The target was a BsuPI (intracellular proteinase inhibitor) domain-containing protein from Halobacteria. Its site was a surface of β-strands and neighbouring loops, approached by a 64-residue minibinder. All structures and binding outcomes were computed rather than measured.

Target sequence: MCSQTVETDSAPVYLLPSPTVGDAPDSLELTLANESATDLSFDPYSWSVRKKSASGWSEIEQEWSGGGTLTVASGDSETWSVETVVGYITESATLNSGAYSAAINVPNPNGDDWITCLAVFGLR

Starting binder: SILGAIITEDQIKPAPLYEQNGDTLLMLAAIEFEGKEYAVLILVDKDEDGRDVYRILRVVELEN

The two are predicted to dock like this:
Amino acid sequence: MCSQTVETDSAPVYLLPSPTVGDAPDSLELTLANESATDLSFDPYSWSVRKKSASGWSEIEQEWSGGGTLTVASGDSETWSVETVVGYITESATLNSGAYSAAINVPNPNGDDWITCLAVFGLR
Amino acid sequence: SILGAIITEDQIKPAPLYEQNGDTLLMLAAIEFEGKEYAVLILVDKDEDGRDVYRILRVVELEN
């Protein structure tokens, strides 16, 4: 399970924005924390980002087909700016003010499947 | 502050986006509270009677 919670620190893998709202993509960071007993190996270019609109959530169009492997060891974390994450997705998108979500898939530390880590953040 | 609040299904504005994550169901949504709109990440859980419980995990205000 990879989710953000406000009620428990027991999640073994989680994604946190810092700060939750900022003025620019380079001032917002996303930290994937691995508090499980398992090293996580995944594609660090597999991010998706969605913007909240009046009618739902719209995914920013993926312009790149990334590929790679990053390992986040047990007890470690990895941090990206939102600017970096968006750069993996598209060369051309400008993030206007609003609310966004970011998602990345990582191996389930407690199973054979993959889990999605989600963050919600805002740009002023 | 609505962070950590439990809400009801009728407070969730269309259209939410669900993400099934193994046994965990997450939802990206918008809600209105006290005249303001918020983007929220919700944990969809079950109570003891098997009813859906919607717990806010993250909140961003949509004031622009």

Each variant was made from, and compared with, the best design so far, termed the baseline.

L41W replaced a leucine in binder strand 3 that lay against target Q4 and L118. The predicted call was far worse. No reliable complex emerged, suggesting that the indole was too bulky for the space leucine filled.

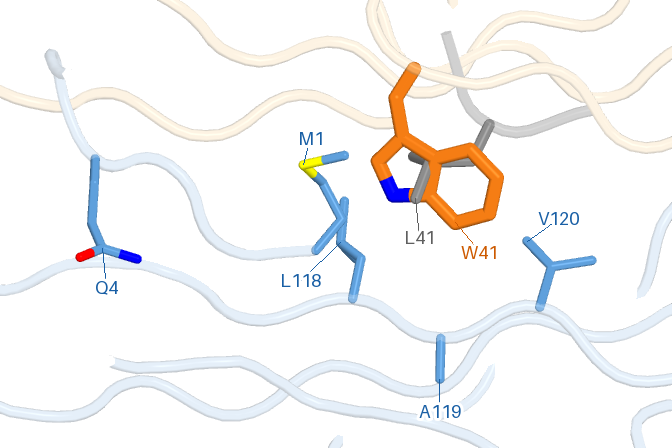
L41W near target Q4, L118 and V120, with the old side chain gray, the new one orange and target residues blue. In every panel, a dashed line is a polar contact in that particular model; the text follows the consensus of the predictions, so the two can differ.

L41Y exchanged the same leucine, beside target Q4 and L118, for tyrosine. The variant was dropped, being predicted to bind far worse. It too lacked a dependable pose, consistent with a poor fit for large aromatic rings.

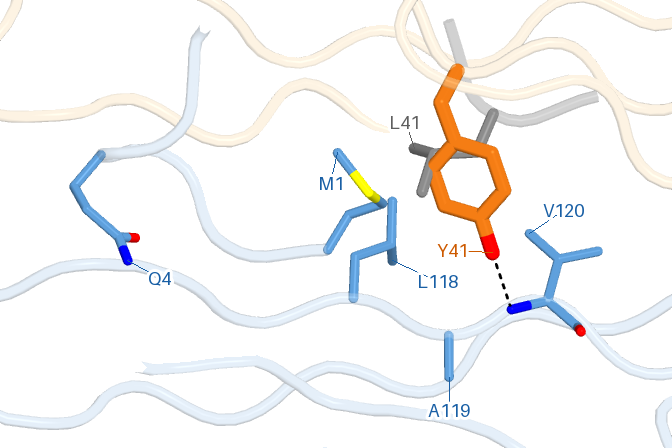
L41Y with target Q4, L118 and V120.

A29M lengthened a strand 2 alanine that only grazed target W57. Carrying it, the binder formed a modelled interaction far weaker than the baseline's. It could not be placed with confidence, possibly because methionine crowded the binder's own fold.

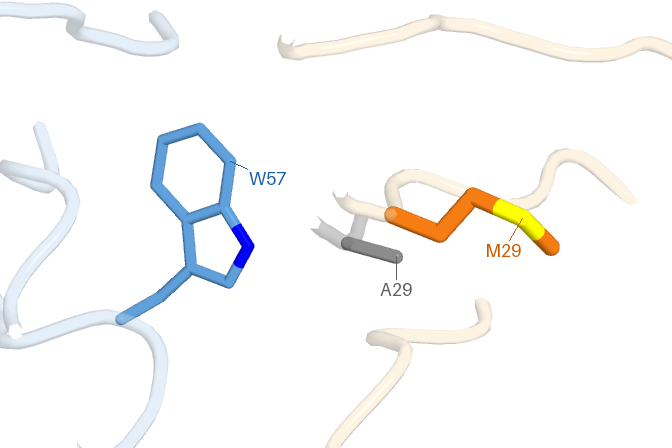
A29M beside target W57.

A15G removed the methyl group from a binder loop residue that brushed target S55, G56 and W57. The swap left the design a stronger predicted binder, and it became the baseline. Glycine stayed marginally in touch with target W57, but the pose shifted. Binder P16 took over from L17 against target R50 and W57, while binder Y18 met target T116 and binder E19 lost its hydrogen bond there. Greater backbone freedom may have allowed this resettling.

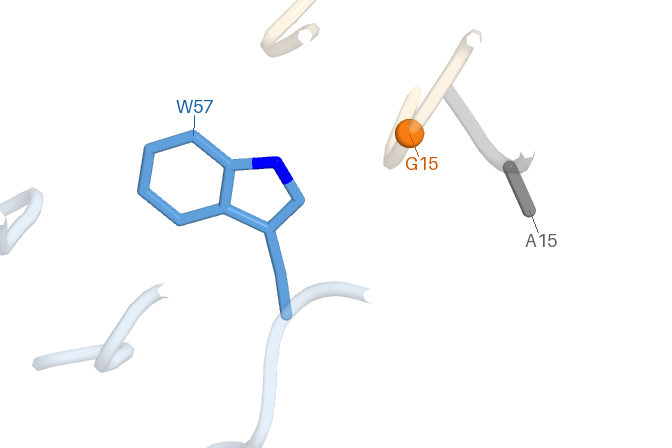
A15G near target W57, with the old binder laid onto the new pose.

G15I put isoleucine at that glycine, on the fringe of target W57. Following the swap, the complex showed severely impaired predicted binding. No trustworthy pose remained, perhaps because a β-branched residue restricted the loop's conformation.

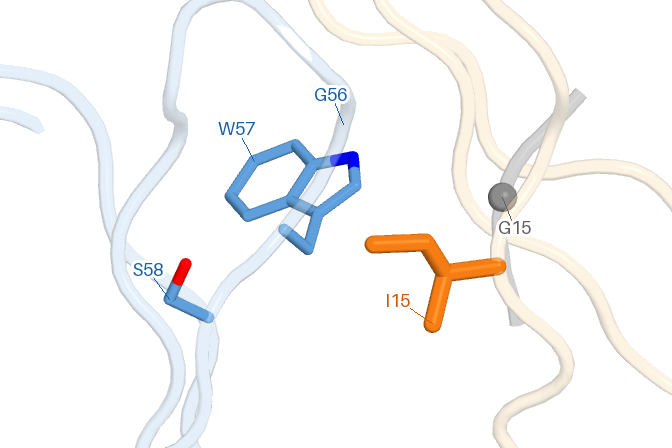
G15I with target G56, W57 and S58.

Q20I replaced a strand 1 glutamine that rested on target Q4 and hydrogen-bonded to target T5 and D113. The computed call was worse. Isoleucine touched target S3 and Q4, while binder L25 and L26 lost contacts with the target's N-terminal segment. Its inability to form glutamine's hydrogen bonds probably contributed.

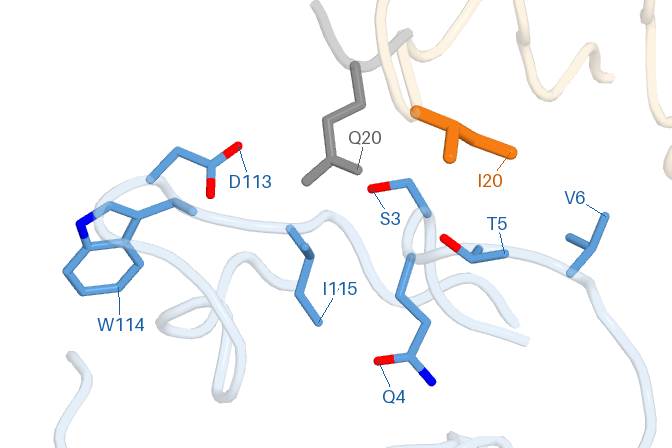
Q20I with target S3, Q4, T5 and D113.

N21D introduced a negative charge at a strand 1 asparagine that skimmed target D113. The variant brought no clear predicted gain or loss and was not retained. Aspartate lay near the like charge of target D113, but any repulsion apparently cost little in this pose.

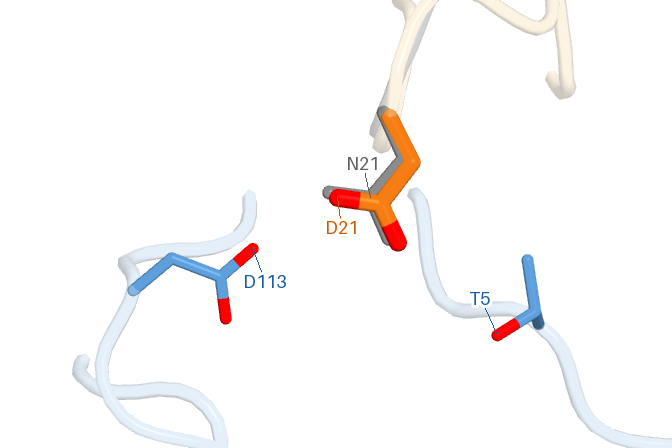
N21D with target T5 and D113.

A29V placed valine at the strand 2 alanine that lightly touched target W57. With it, the binder's predicted interaction was far weaker than the baseline's. As with methionine, the binding arrangement was unresolved, suggesting little room for even a modest enlargement.

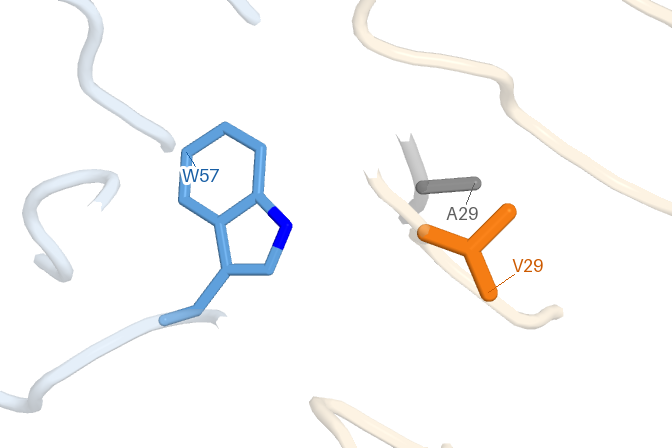
A29V beside target W57.

A29V/E63Y combined that swap near target W57 with tyrosine at a binder loop glutamate that had no lasting target contact. The pair left a far weaker predicted binder. Again there was no reliable pose; A29V alone had been enough for that, and E63Y offered no evident rescue.

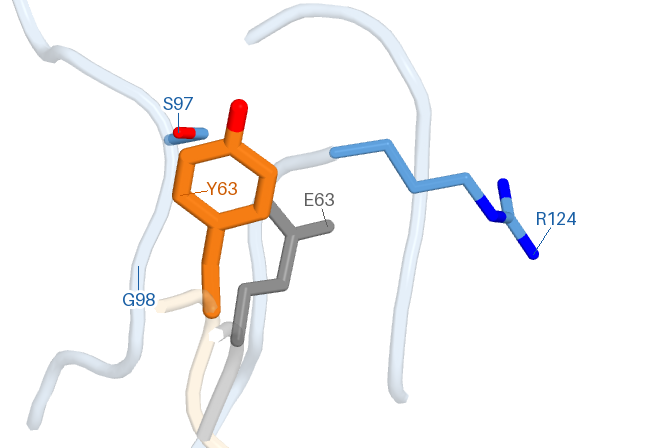
E63Y near target S97, G98 and R124, with the variant laid onto the earlier design's pose.

V60S replaced a strand 4 valine nestled against target A99, V120 and F121. After this swap, modelled binding was greatly impaired. The binder found no convincing position, probably because a small polar serine could not cover this hydrophobic patch.

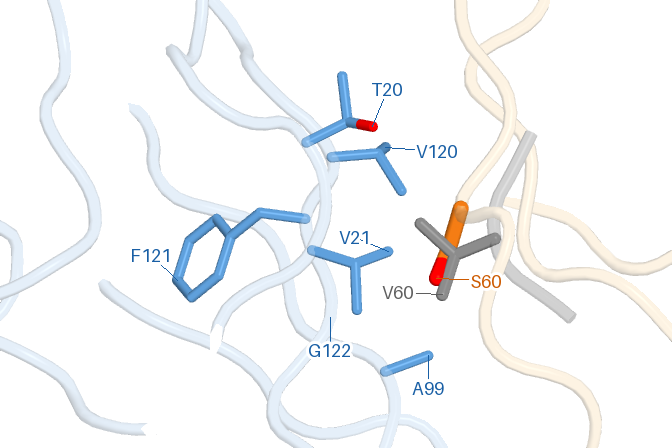
V60S with target A99, V120 and F121.

A30I enlarged a strand 2 alanine that just reached target K52. The predicted call was worse. Isoleucine settled against target K52 and G56, but binder L62 lost its contact with that lysine. The added bulk may have displaced useful packing.

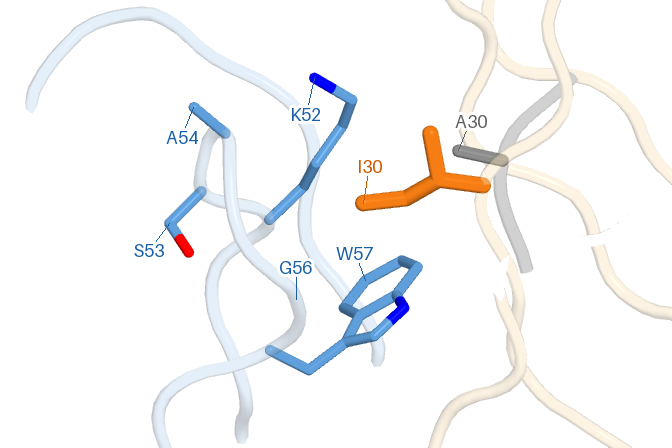
A30I with target K52, G56 and W57.

D45S/R58Q changed a strand 3 aspartate without persistent target contact and a strand 4 arginine that grazed target L16 and V120. The variant was a keeper, predicted to bind better, and both swaps joined A15G in the baseline. Binder S45 also lacked a regular partner, whereas Q58 lay against target A119 and hydrogen-bonded to the backbone of target V120. An amide suits exposed strand backbone, making R58Q a plausible contributor, although neither swap was tested alone.

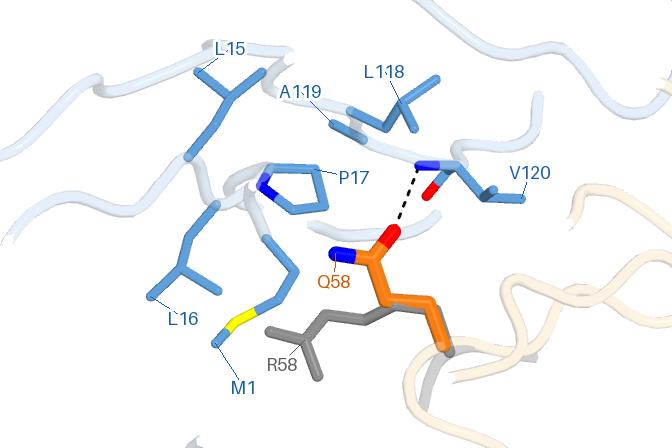
R58Q with target L15, L16, A119 and V120.

L41P put proline at the strand 3 leucine resting on target L118. Carrying it, the binder formed a far weaker computed interaction than the baseline did. No credible pose emerged. Proline lacks a backbone NH and probably disrupted the strand.

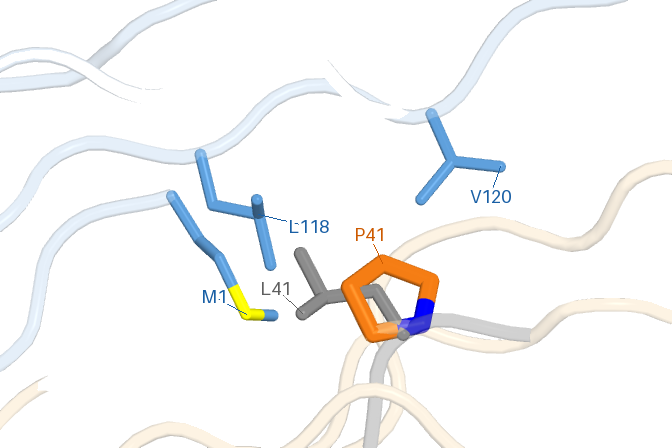
L41P with target M1, L118 and V120.

Y18P/L26K replaced a strand 1 tyrosine that hydrogen-bonded to target R50 and touched T116 and L118, along with a strand 2 leucine contacting target M1, C2, S3 and L118. These swaps left a far weaker binder in the prediction. The pose shifted, with binder P18 against target A103 and L118, and binder K26 only brushing target A11, Y14 and L118. Strand distortion by proline, a charge beside a hydrophobic surface, or both could have been responsible.

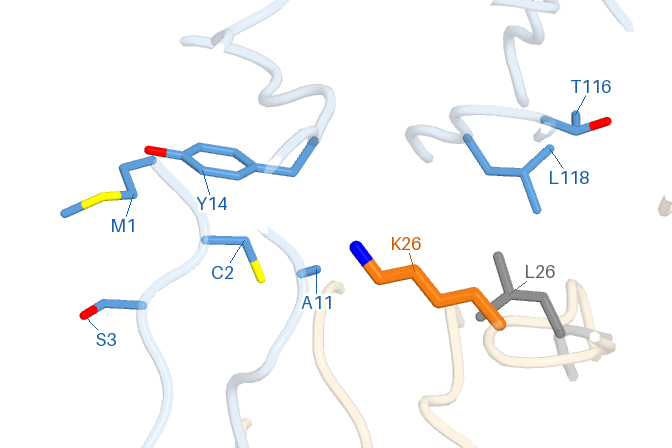
L26K with target M1, C2, S3, A11, Y14 and L118.

L28I/V59M altered a strand 2 leucine lying on target W57 and S101 and a strand 4 valine that skimmed target T20. Following the pair, the complex showed impaired predicted binding. Binder I28 kept both partners and made a backbone hydrogen bond to target W57, while binder M59 had no stable contact. Binder L17 replaced P16 against target R50 and W57, and binder Y18 lost its hydrogen bond to target R50. These mixed changes did not clearly explain the loss or implicate either swap.

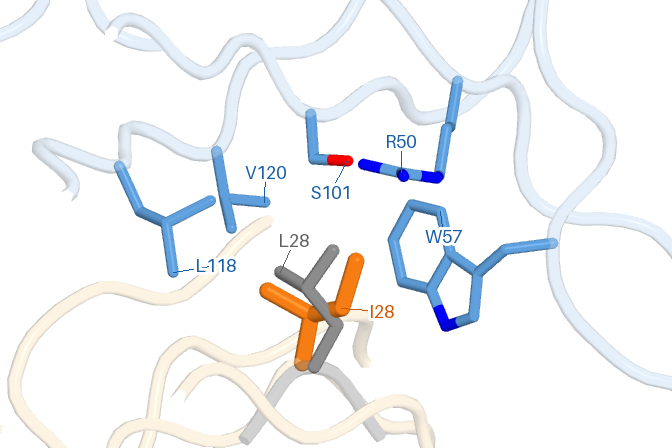
L28I with target R50, W57 and S101.

P16K/L26Q exchanged the loop proline on target R50 and W57 and the strand 2 leucine on target M1, C2, S3 and L118. The computed call was no appreciable difference, so the baseline stood. Binder K16 made no sustained contact, and Q26 kept only target L118. In a shifted pose, binder L17 covered target R50 and W57, and binder E19 reached target L118 as binder Y18 disengaged. Neighbouring residues thus seemed to compensate.

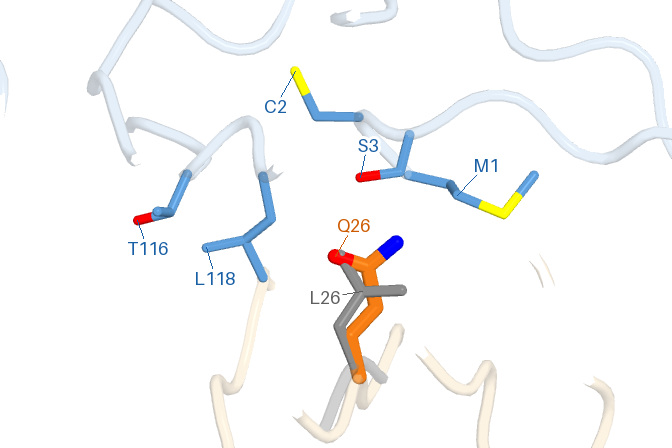
L26Q with target M1, C2, S3 and L118.

E19F placed phenylalanine at a strand 1 glutamate that scarcely met target S3. Predicted to bind better, the variant was kept as the baseline. The pose shifted and the ring lay across target T116 and L118. Binder L17 took over from P16 on target R50 and W57, binder N21 reached target I115, and binder Y18 lost its hydrogen bond to target R50. A nonpolar ring probably suited the threonine methyl and leucine side chain better than a carboxylate could.

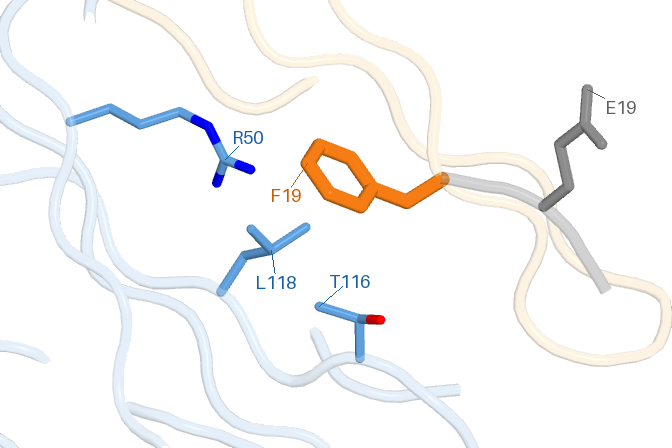
E19F with target R50, T116 and L118.

G15D introduced aspartate at the loop glycine bordering target S55, G56 and W57. The binder's modelled interaction roughly matched the baseline's, and glycine was retained. The same light contacts persisted. Aspartate can adopt some backbone conformations favored by glycine more readily than alanine or isoleucine can, which may explain the pattern at this position.

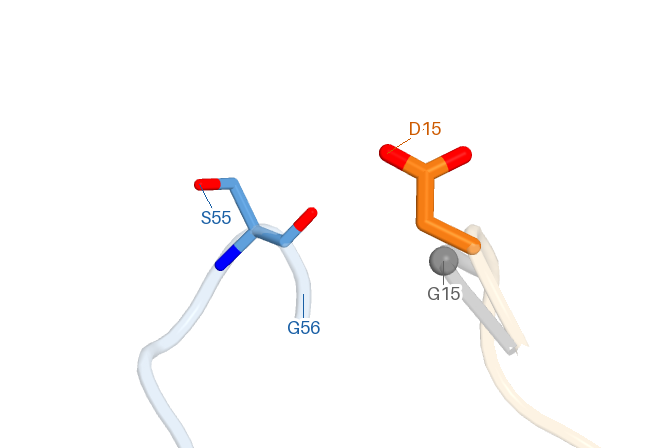
G15D with target S55 and G56.

L41D put a carboxylate at the strand 3 leucine adjoining target L118. The swap left a far weaker predicted binder. Aspartate still touched target L118, while binder N21 traded its packing and backbone hydrogen bond at target T116 for a hydrogen bond to target D113. Burying a charge against leucine was the likely cost.

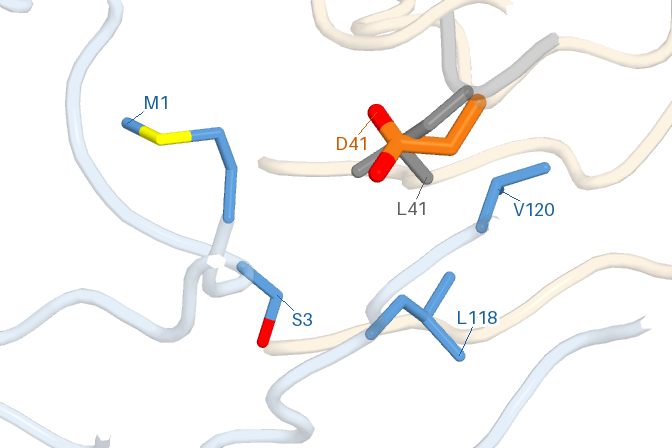
L41D with target M1, S3, L118 and V120.

The best design overall carried A15G/E19F/D45S/R58Q. It had a confidently modelled interface and was predicted to bind far better than the start.

Final binder: SILGAIITEDQIKPGPLYFQNGDTLLMLAAIEFEGKEYAVLILVSKDEDGRDVYRILQVVELEN

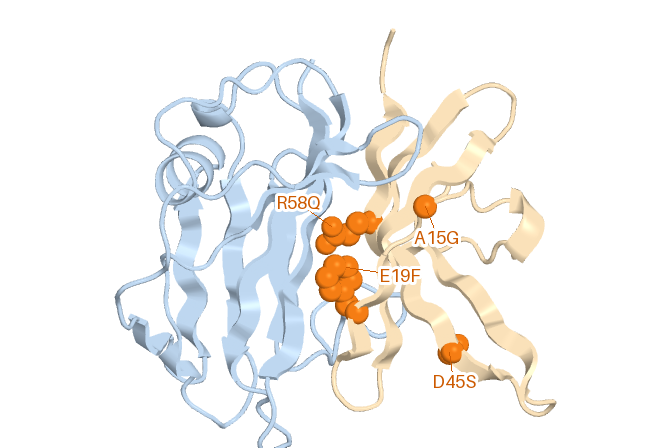
The whole final complex, with the target pale blue, the binder pale orange and side chains that differ from the start as orange spheres.

The predictions favored a closely fitted, largely hydrophobic binder face. Binder F19, L26, L28 and L41 gathered around target L118; binder L17, L28 and A39 covered target W57; and binder V60 filled the patch at target V21, A99, V120, F121 and G122. Amides supplied hydrogen bonds to the target backbone, from binder N21 to target T116 and from binder Q58 to target L15 and V120. Within the binder, the predictions also favored glycine at 15, with aspartate tolerated, glutamine over isoleucine at 20, and alanine at 29 and 30. They disfavored isoleucine at 15, added bulk at 29 or 30, serine at 60, and large aromatics, proline or aspartate in place of leucine at 41.